The target was a DUF4258 domain-containing protein from a Deltaproteobacteria bacterium.

Target sequence: MGAGQLVEINKRLEPDEATKVISDIVRHGGEIVLSRHCRNRMNERNLSMHDLLAVLLNGVVEGSPEYSKEHEQYRYKVTGQTIDSGKATAVTVILNHRSILIVTVY

Starting minibinder sequence: NRVLEKFRELAPEVVEELMRNGPESFLPFAFRLVRPSPDLSRKEKLELAELFRIAYRRYSEVPPDATPEEIVEFFIRVVEREARELLQ

Computed backbone of the complex, before any changes:
């Protein structure tokens, strides 16, 4: 069972899988943790929590997942429309089956 | 108030979605309806989205045998009570 078993249970999800997992977590009331960088970026872009929710609930993961050593998980770029039809991307880490972290938005 | 009037206009459709596809479909669907609303400013759309979030937080208080009309009226009462500052 040694060190290898629990080093990291991180699975790279295909974009379609990640889209569904992230939206399902948010739809079921999962925790959305905002990093300090994400909060600053939202303020800079005049993005509200409602805009972020719109993107996470109705957006799609685009591009290849990128591994984050800091979070020991893959990062997924969720792109979608804001509440007023703008476009935004939320860089999202899946922490567990009920929680996600938003690293930044652009 | 234009935001409350729009909420009243859209709520039946959102309630239909709730009953058809369950509570998890509520916010995605509501937000998709808010986005294209042609006569609302960005601020008004954010307010409307908040009204749907408020209603969704109280969804579990709806009696299981409520009619669609009763659910809509319940949501209207909830948002009028809890979002008074937004609706002023």
């Amino acid at each position: 069972m040694g060190a290898g078993q629990l080093v990291e249970i991180n699975k790279r999800l295909e974009p379609d899988e990640a889209t569904k997992v992230i939206s399902d977590i948010v739809r079921h009331g999962g925790e959305i943790v905002l990093s300090r960088h994400c909060r600053n970026r939202m303020n800079e872009r005049n993005l509200s929590m409602h805009d972020l929710l719109a993107v996470l609930l109705n957006g799609v993961v685009e591009g290849s997942p990128e591994y984050s050593k800091e979070h020991e998980q893959y990062r997924y770029k969720v792109t979608g429309q804001t509440i007023d039809s703008g476009k935004a991307t939320a860089v999202t880490v899946i922490l567990n089956h009920r929680s996600i972290l938003i690293v930044t938005v652009y | 108030n234009r935001v409350l009037e729009k909420f009243r206009e859209l709520a039946p459709e959102v309630v239909e979605e709730l009953m058809r596809n369950g509570p998890e479909s509520f916010l995605p669907f509501a937000f998709r309806l808010v986005r294209p609303s042609p006569d609302l400013s960005r601020k008004e759309k954010l307010e409307l989205a908040e009204l749907f979030r408020i209603a969704y937080r109280r969804y579990s208080e709806v009696p299981p045998d409520a009619t669609p009309e009763e659910i809509v009226e319940f949501f209207i009462r909830v948002v009028e009570r809890e979002a008074r500052e937004l609706l002023q």

All structures and binding effects described here were predicted by computation, and none was measured.

Consider first K45M with L46F, which greatly worsened predicted binding relative to the starting design, the first incumbent. On the binder's third helix, Lys45 had lain against target Ile83 and Asp84, and Leu46 against target His50 and Ile83. The variant could not be placed reliably on the target. Losing a positive charge beside an aspartate, or adding a rigid ring, may have been responsible.

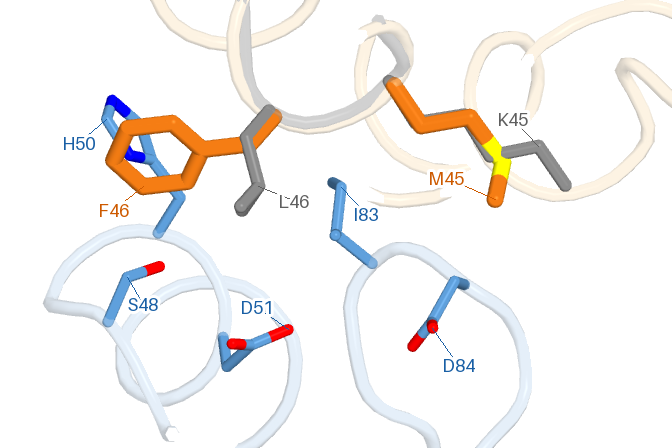
Close-up of K45M and L46F laid onto the incumbent's pose near target His50, Ile83 and Asp84, with old side chains gray, new ones orange and target residues blue. The close-ups each come from a single predicted structure, whose polar contacts are dashed; the text goes by what most predictions agree on, which may be fewer bonds.

The call for P28F with V34W was that predicted binding fell sharply. In the binder's second helix, Pro28 had nestled against target Arg27 and Leu57, with a backbone hydrogen bond to target Asn58, while Val34 touched target Ile83. No dependable complex emerged, perhaps because two large aromatics could not fit where compact residues had been.

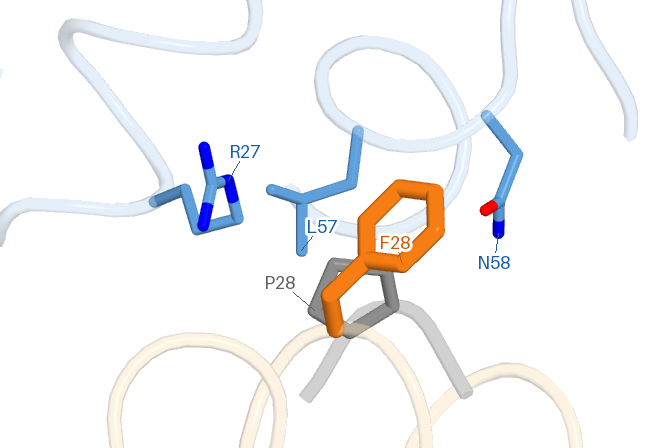
Close-up of P28F with target Arg27, Leu57 and Asn58.

Swapping in V34M and R35L lowered predicted affinity substantially. Binder Arg35 had hydrogen-bonded to target Gln81 and stretched across Ile83, Asp84 and Ser85. Leucine, shorter and nonpolar, kept only Ile83. Binder Met34 merely grazed that isoleucine, and binder Ala49 lost touch with it. Hydrophobic side chains seemed a poor trade on this largely polar patch.

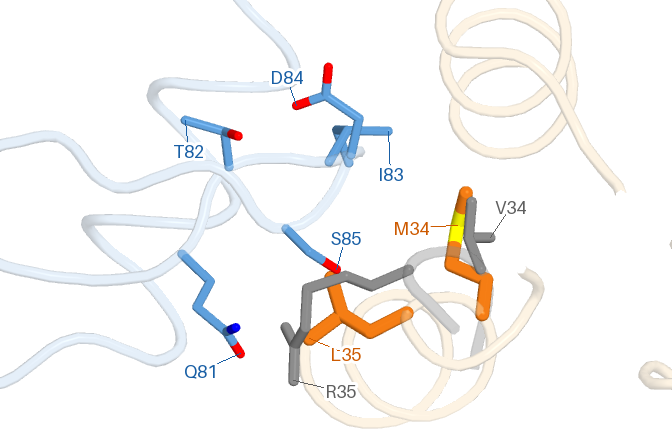
Close-up of V34M and R35L with target Gln81, Ile83, Asp84 and Ser85.

Note next K45R with L46V, which weakened modelled affinity. Binder Arg45 stayed against target Ile83 and formed a salt bridge with Asp84, but the shorter Val46 reached only target His50. Elsewhere, binder Ala49 left target Ile83 and binder Arg35 left target Ser85, while binder Glu24 paired with target Arg27 but neared the like-charged target Asp24. The new salt bridges apparently did not repay the looser packing.

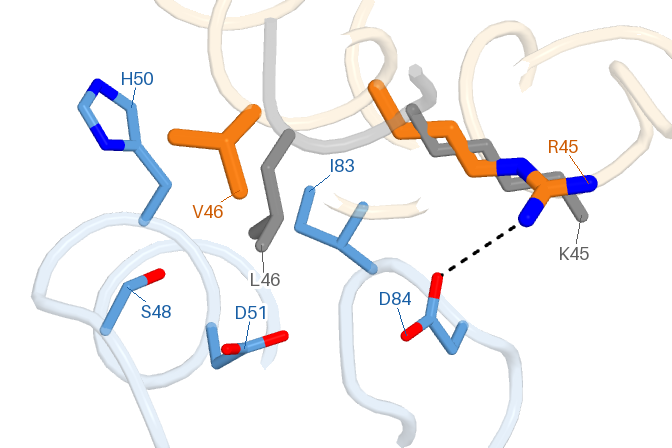
Close-up of K45R and L46V with target His50, Ile83 and Asp84.

Consider V34W with L46Y, which made predicted binding far worse. Binder Val34 and Leu46 had approached target Ile83 from different helices, and with aromatics at both positions the binding arrangement became uncertain. Crowding around that isoleucine was a plausible cause.

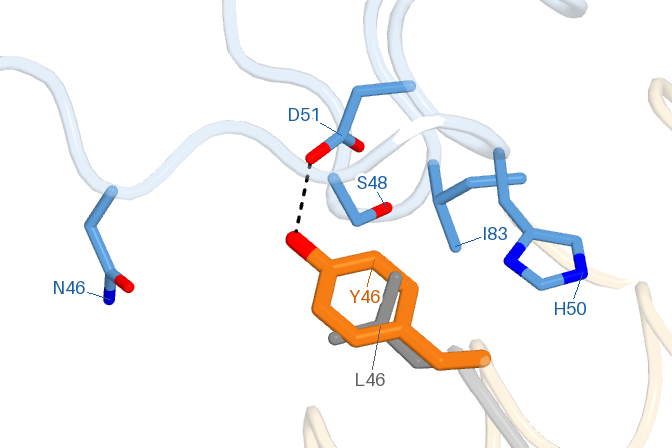
Close-up of L46Y with target Ser48, His50, Asp51 and Ile83.

For R35W with K45I, the call was a steep drop in computed binding. Both swaps removed a flexible, positively charged binder side chain from beside target Ile83 and Asp84, and the variant had no credible pose. Such side chains can cover a hydrophobic residue with their stems while their tips face polar groups, which tryptophan and isoleucine probably could not imitate.

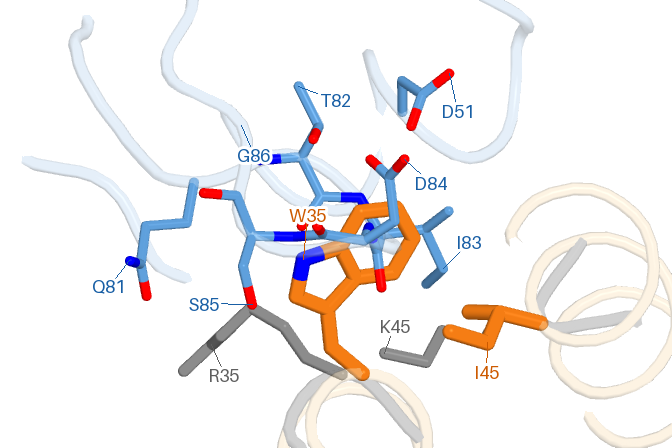
Close-up of R35W and K45I laid onto the incumbent's pose, with target Gln81, Ile83, Asp84 and Ser85.

Together, P28M and A49W lowered predicted affinity by a wide margin. Binder Ala49 had set its methyl group against target His50 and Ile83, where there may have been little room for tryptophan. Methionine also removed the proline ring from beside target Arg27 and Leu57. With no trustworthy complex, the two effects could not be separated.

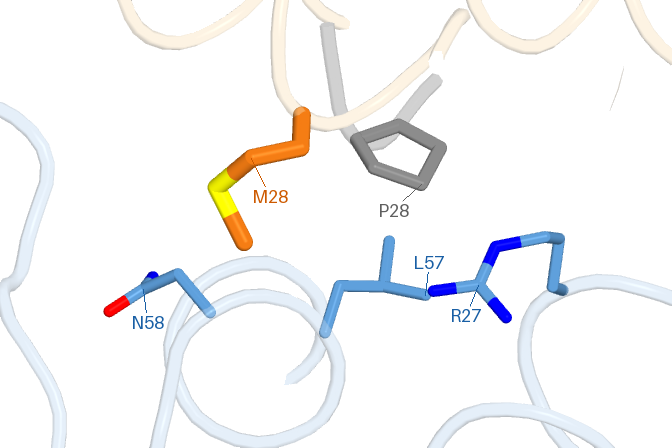
Close-up of P28M with target Arg27, Leu57 and Asn58.

Note the pairing of R35E and A49H, which greatly weakened expected affinity. Glutamate reversed the binder's charge near target Asp84 and removed the arginine that bonded to target Gln81. Histidine put a ring in the alanine's place beside target His50 and Ile83. The docking was unreliable, so repulsion and crowding remained conjectures.

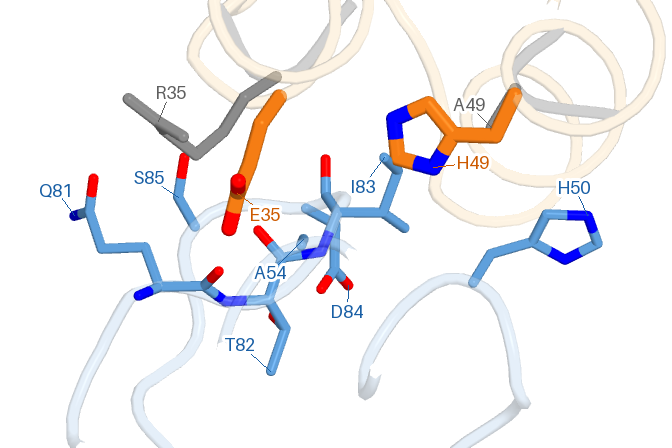
Close-up of R35E and A49H laid onto the incumbent's pose, with target His50, Gln81, Ile83 and Asp84.

Consider E24G with Y56W, which greatly improved predicted binding. Binder Glu24, in the second helix, had touched and hydrogen-bonded to target His28. Gly24 instead made a backbone hydrogen bond to target Arg27, and binder Phe31 gained contact with target His50. Shedding the side chain may have let the helix settle more favorably. In the third helix, Tyr56 had only brushed target Arg27, and Trp56 made no lasting contact, so its share was unclear. Both swaps were carried forward in the new incumbent.

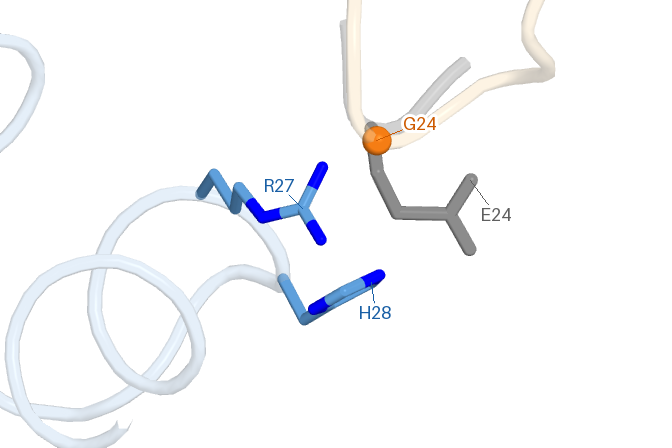
Close-up of E24G with target Arg27 and His28.

The call for R42E with R53K was that predicted binding went far down. Binder Arg42, in the third helix, had formed salt bridges with target Asp51 and Asp84 and a hydrogen bond to the backbone of target Asn46. Binder Arg53 had rested on target Leu53. The variant found no reliable pose. A glutamate facing those aspartates was the likelier culprit, though the lysine was not tested alone.

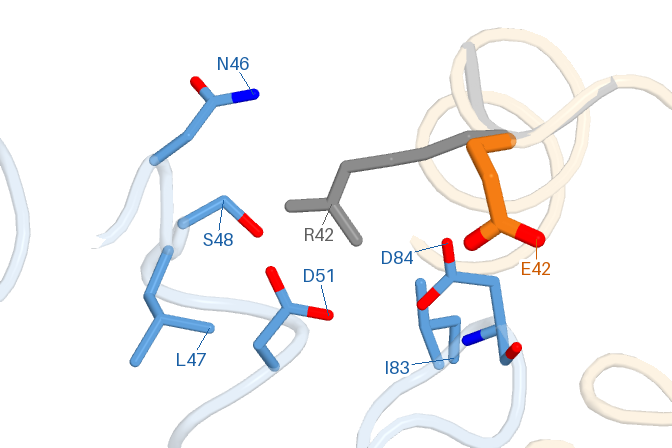
Close-up of R42E laid onto the incumbent's pose, with target Asn46, Asp51 and Asp84.

Introducing L27V and R42N cut modelled affinity severely. Binder Leu27 had only skimmed target Leu57, and valine offered less reach. Asparagine at binder position 42 was too short and lacked the charge to reproduce arginine's links to target Asp51 and Asp84. The complex was again uncertain, suggesting that this acidic site needed a positive partner and that avoiding repulsion was not enough.

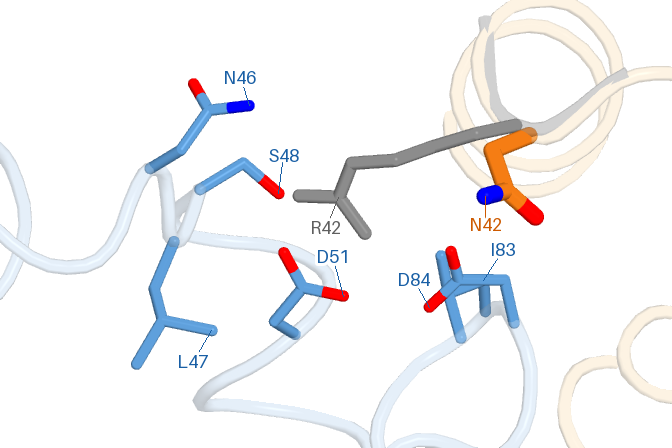
Close-up of R42N laid onto the incumbent's pose, with target Asn46, Asp51 and Asp84.

Note P28M with R32T, which left predicted affinity much weaker. Binder Met28 kept target Leu57 but lost target Arg27 and the backbone bond to Asn58. Binder Arg32 had also hydrogen-bonded to that asparagine, which threonine scarcely reached. Binder Arg35 traded its bond to target Gln81 for one to the Thr82 backbone. Binder Trp56 met target Gly29, but binder Phe31 and Arg53 left target His50 and Leu53, respectively. Releasing Asn58 may have shifted the whole interface.

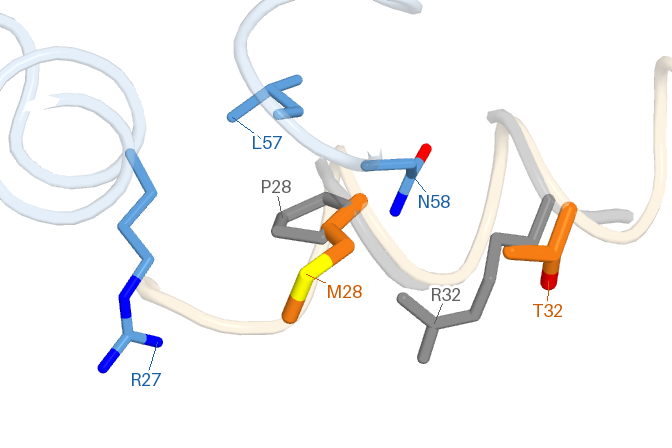
Close-up of P28M and R32T with target Arg27, Leu57 and Asn58.

Consider R32Y with A49I, which worsened computed binding considerably. Tyrosine replaced the flexible binder arginine that bonded to target Asn58, and isoleucine added branched bulk beside target His50 and Ile83. No convincing pose resulted. Either swap could have been responsible, although isoleucine's showing, like those of tryptophan and histidine, fitted a shortage of space at binder position 49.

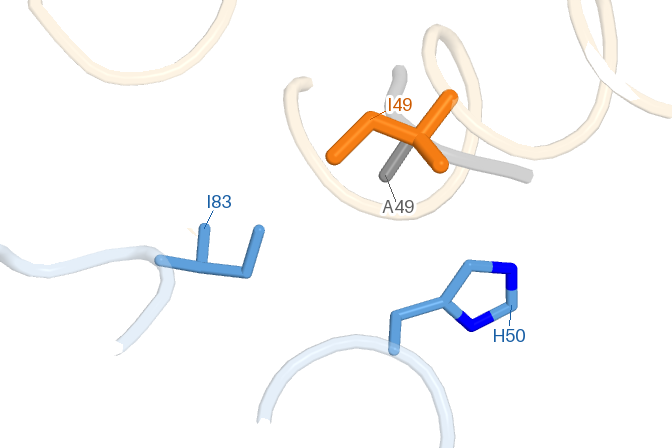
Close-up of A49I with target His50 and Ile83.

For K45M with L46H, the call was that predicted binding dropped heavily. Binder Met45 preserved lysine's contacts with target Ile83 and Asp84, without the complementary charge. Binder His46 kept target Ile83 and hydrogen-bonded to Ser48, but left His50. Although binder Pro36 reached target Ser85, binder Gly24 lost its bond to target Arg27 and binder Arg35 let go of target Gln81. The local gains seemed to come at the expense of established bonds.

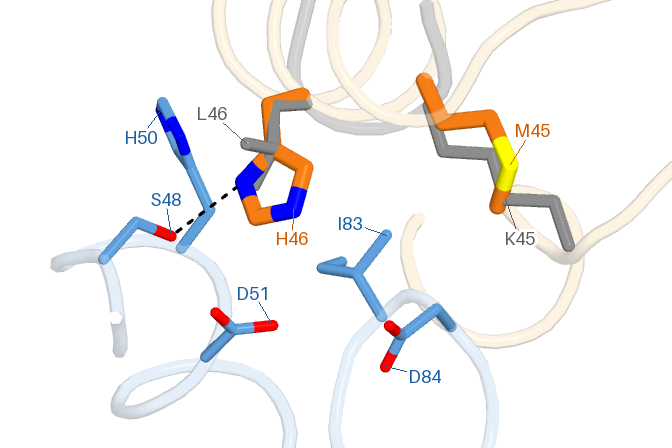
Close-up of K45M and L46H with target Ser48, His50, Ile83 and Asp84.

The combination of R53Y and R81E raised predicted affinity. Binder Arg53 had touched only target Leu53, whereas Tyr53 lay against both Leu53 and His50, a pair well suited to a flat aromatic ring. Binder Leu27 settled onto target Leu57 and binder Trp56 onto target Gly29, though binder Leu46 left target His50. Binder position 81, in the fourth helix, had no persistent target contact before or after. Tyrosine therefore offered the more direct explanation, but it was not isolated. This variant became the incumbent, retaining both swaps.

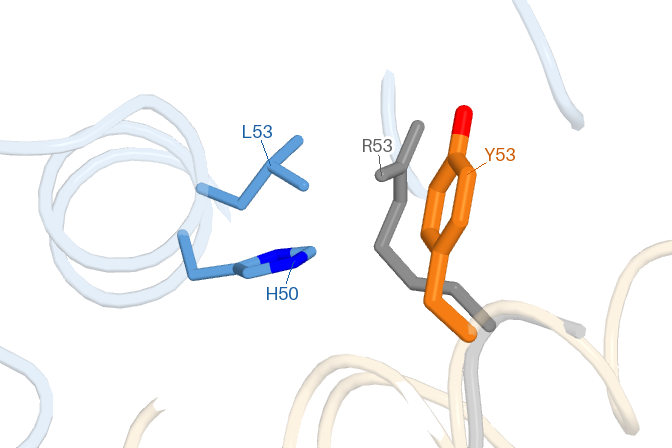
Close-up of R53Y with target His50 and Leu53.

Note D65N with I76R, which left predicted affinity essentially as it was. Binder position 65 lay in a loop and position 76 in the fourth helix, and neither the old nor the new residues engaged the target steadily. Their remoteness from the interface probably explained the indifference, and the incumbent stayed.

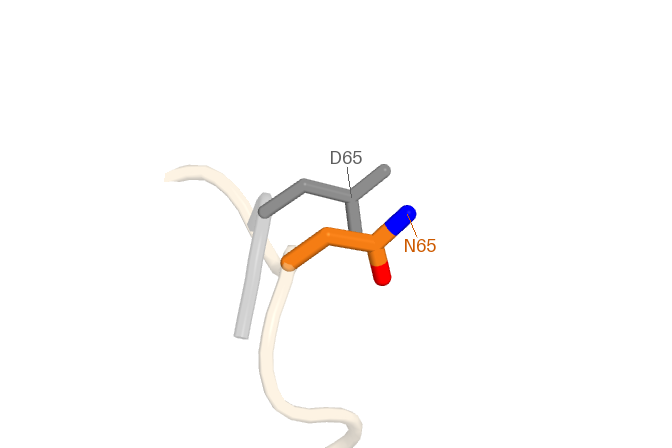
Close-up of D65N, with no target residue near enough to be drawn.

Consider G24S with F31W, which made modelled binding much worse. Binder Ser24 touched target Arg27 and His28 but lost glycine's backbone bond. Binder Trp31 kept phenylalanine's contacts with target His50, Leu53, Ala54 and Ile83 and added a hydrogen bond to the His50 backbone, while binder Glu50 packed less closely against that histidine. These modest changes did not readily explain so large a decline, though extra bulk at either site may have strained the fit.

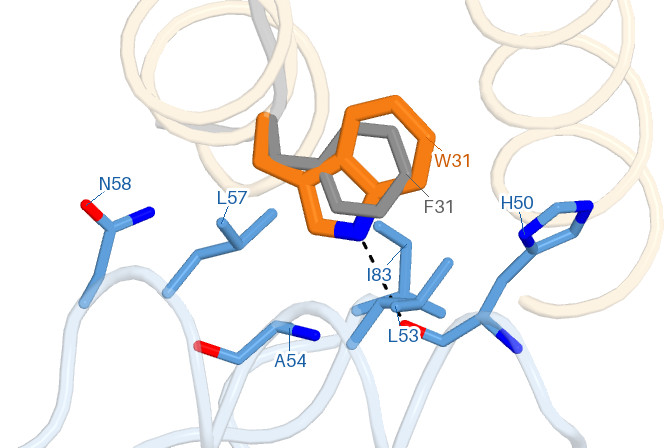
Close-up of F31W with target His50, Leu53, Ala54 and Ile83.

The call for R35K with L46W was a large fall in predicted binding. Binder Lys35 conserved the charge but touched only target Ile83, giving up Ser85 and the hydrogen bond to Gln81. Binder Trp46 kept target Ile83, reached Ser48 and hydrogen-bonded to Asp51, yet did not rescue the design. Taken with the earlier swaps at position 35, this suggested that arginine's length and broad hydrogen-bonding tip mattered beyond its charge.

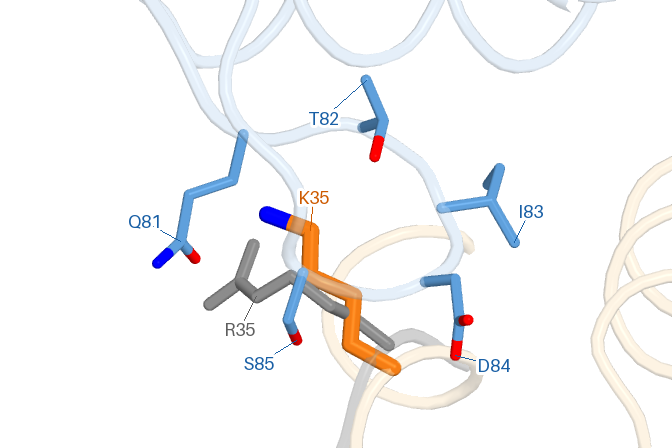
Close-up of R35K with target Gln81, Ile83, Asp84 and Ser85.

Together, L27V and A49H lowered expected affinity sharply. Binder Val27 still touched target Leu57, and binder His49 still touched target His50 and Ile83. The losses lay nearby: binder Val34 slipped from target Ile83, binder Glu50 loosened against target His50, and binder Tyr53 left target Leu53, although binder Arg42 gained target Ile83. The histidine may have acted as a wedge, keeping its own contacts while displacing its neighbors.

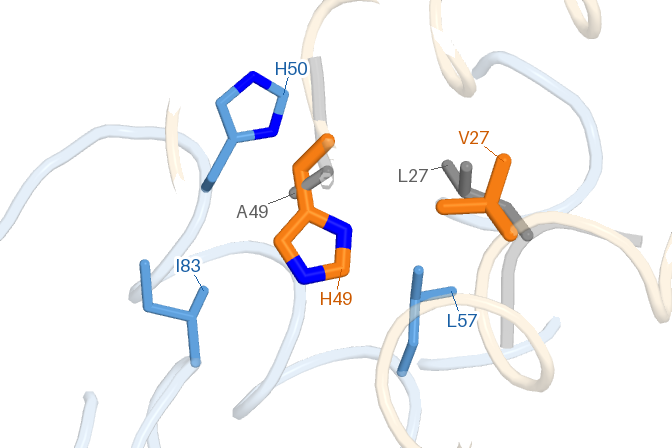
Close-up of L27V and A49H with target His50, Leu57 and Ile83.

The best design overall came from step 15 and carried E24G, R53Y, Y56W and R81E. It had a confidently modelled interface and was predicted to bind far better than the starting design.

Final sequence: NRVLEKFRELAPEVVEELMRNGPGSFLPFAFRLVRPSPDLSRKEKLELAELFYIAWRRYSEVPPDATPEEIVEFFIRVVEEEARELLQ

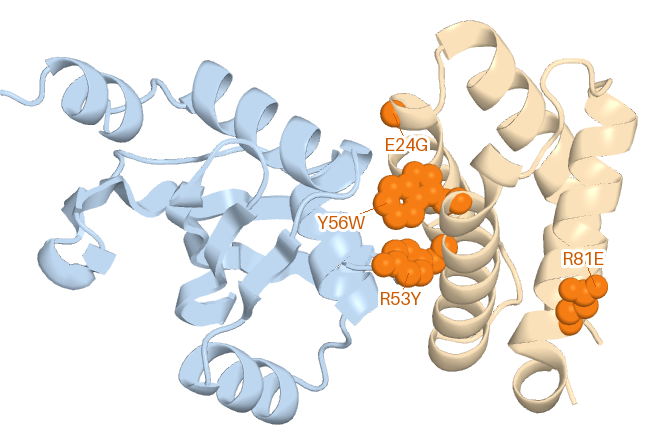
The whole final complex, with the target pale blue, the binder pale orange and the side chains that differ from the start shown as orange spheres.

For this target, the predictions favored two binder helices presenting a closely fitted hydrophobic center. Binder Phe31 covered target His50, Leu53, Ala54 and Ile83, while binder Val34, Leu46, Ala49 and the stem of Lys45 gathered around Ile83. Binder Leu27 and Pro28 covered target Leu57. Aromatic rings were accommodated toward the edge, with binder Tyr53 on target His50 and Leu53 and binder Trp56 by target Gly29.

Around that center, the predictions favored long, charged side chains on the binder: Arg42 for target Asp51 and Asp84, Arg35 for target Gln81, Arg32 for target Asn58, Glu50 for target His50, and Lys45 beside target Asp84. Glycine appeared to suit binder position 24, where its backbone bonded to target Arg27.

The predictions disfavored replacing those arginines, Lys45 or Pro28, enlarging binder positions 31, 34 or 49, shortening Leu27, and exchanging Leu46 for valine or a ring. Because every step paired two swaps, these preferences remained inferences. An added hydrogen bond or salt bridge often accompanied weaker predicted binding when the surrounding fit was disturbed.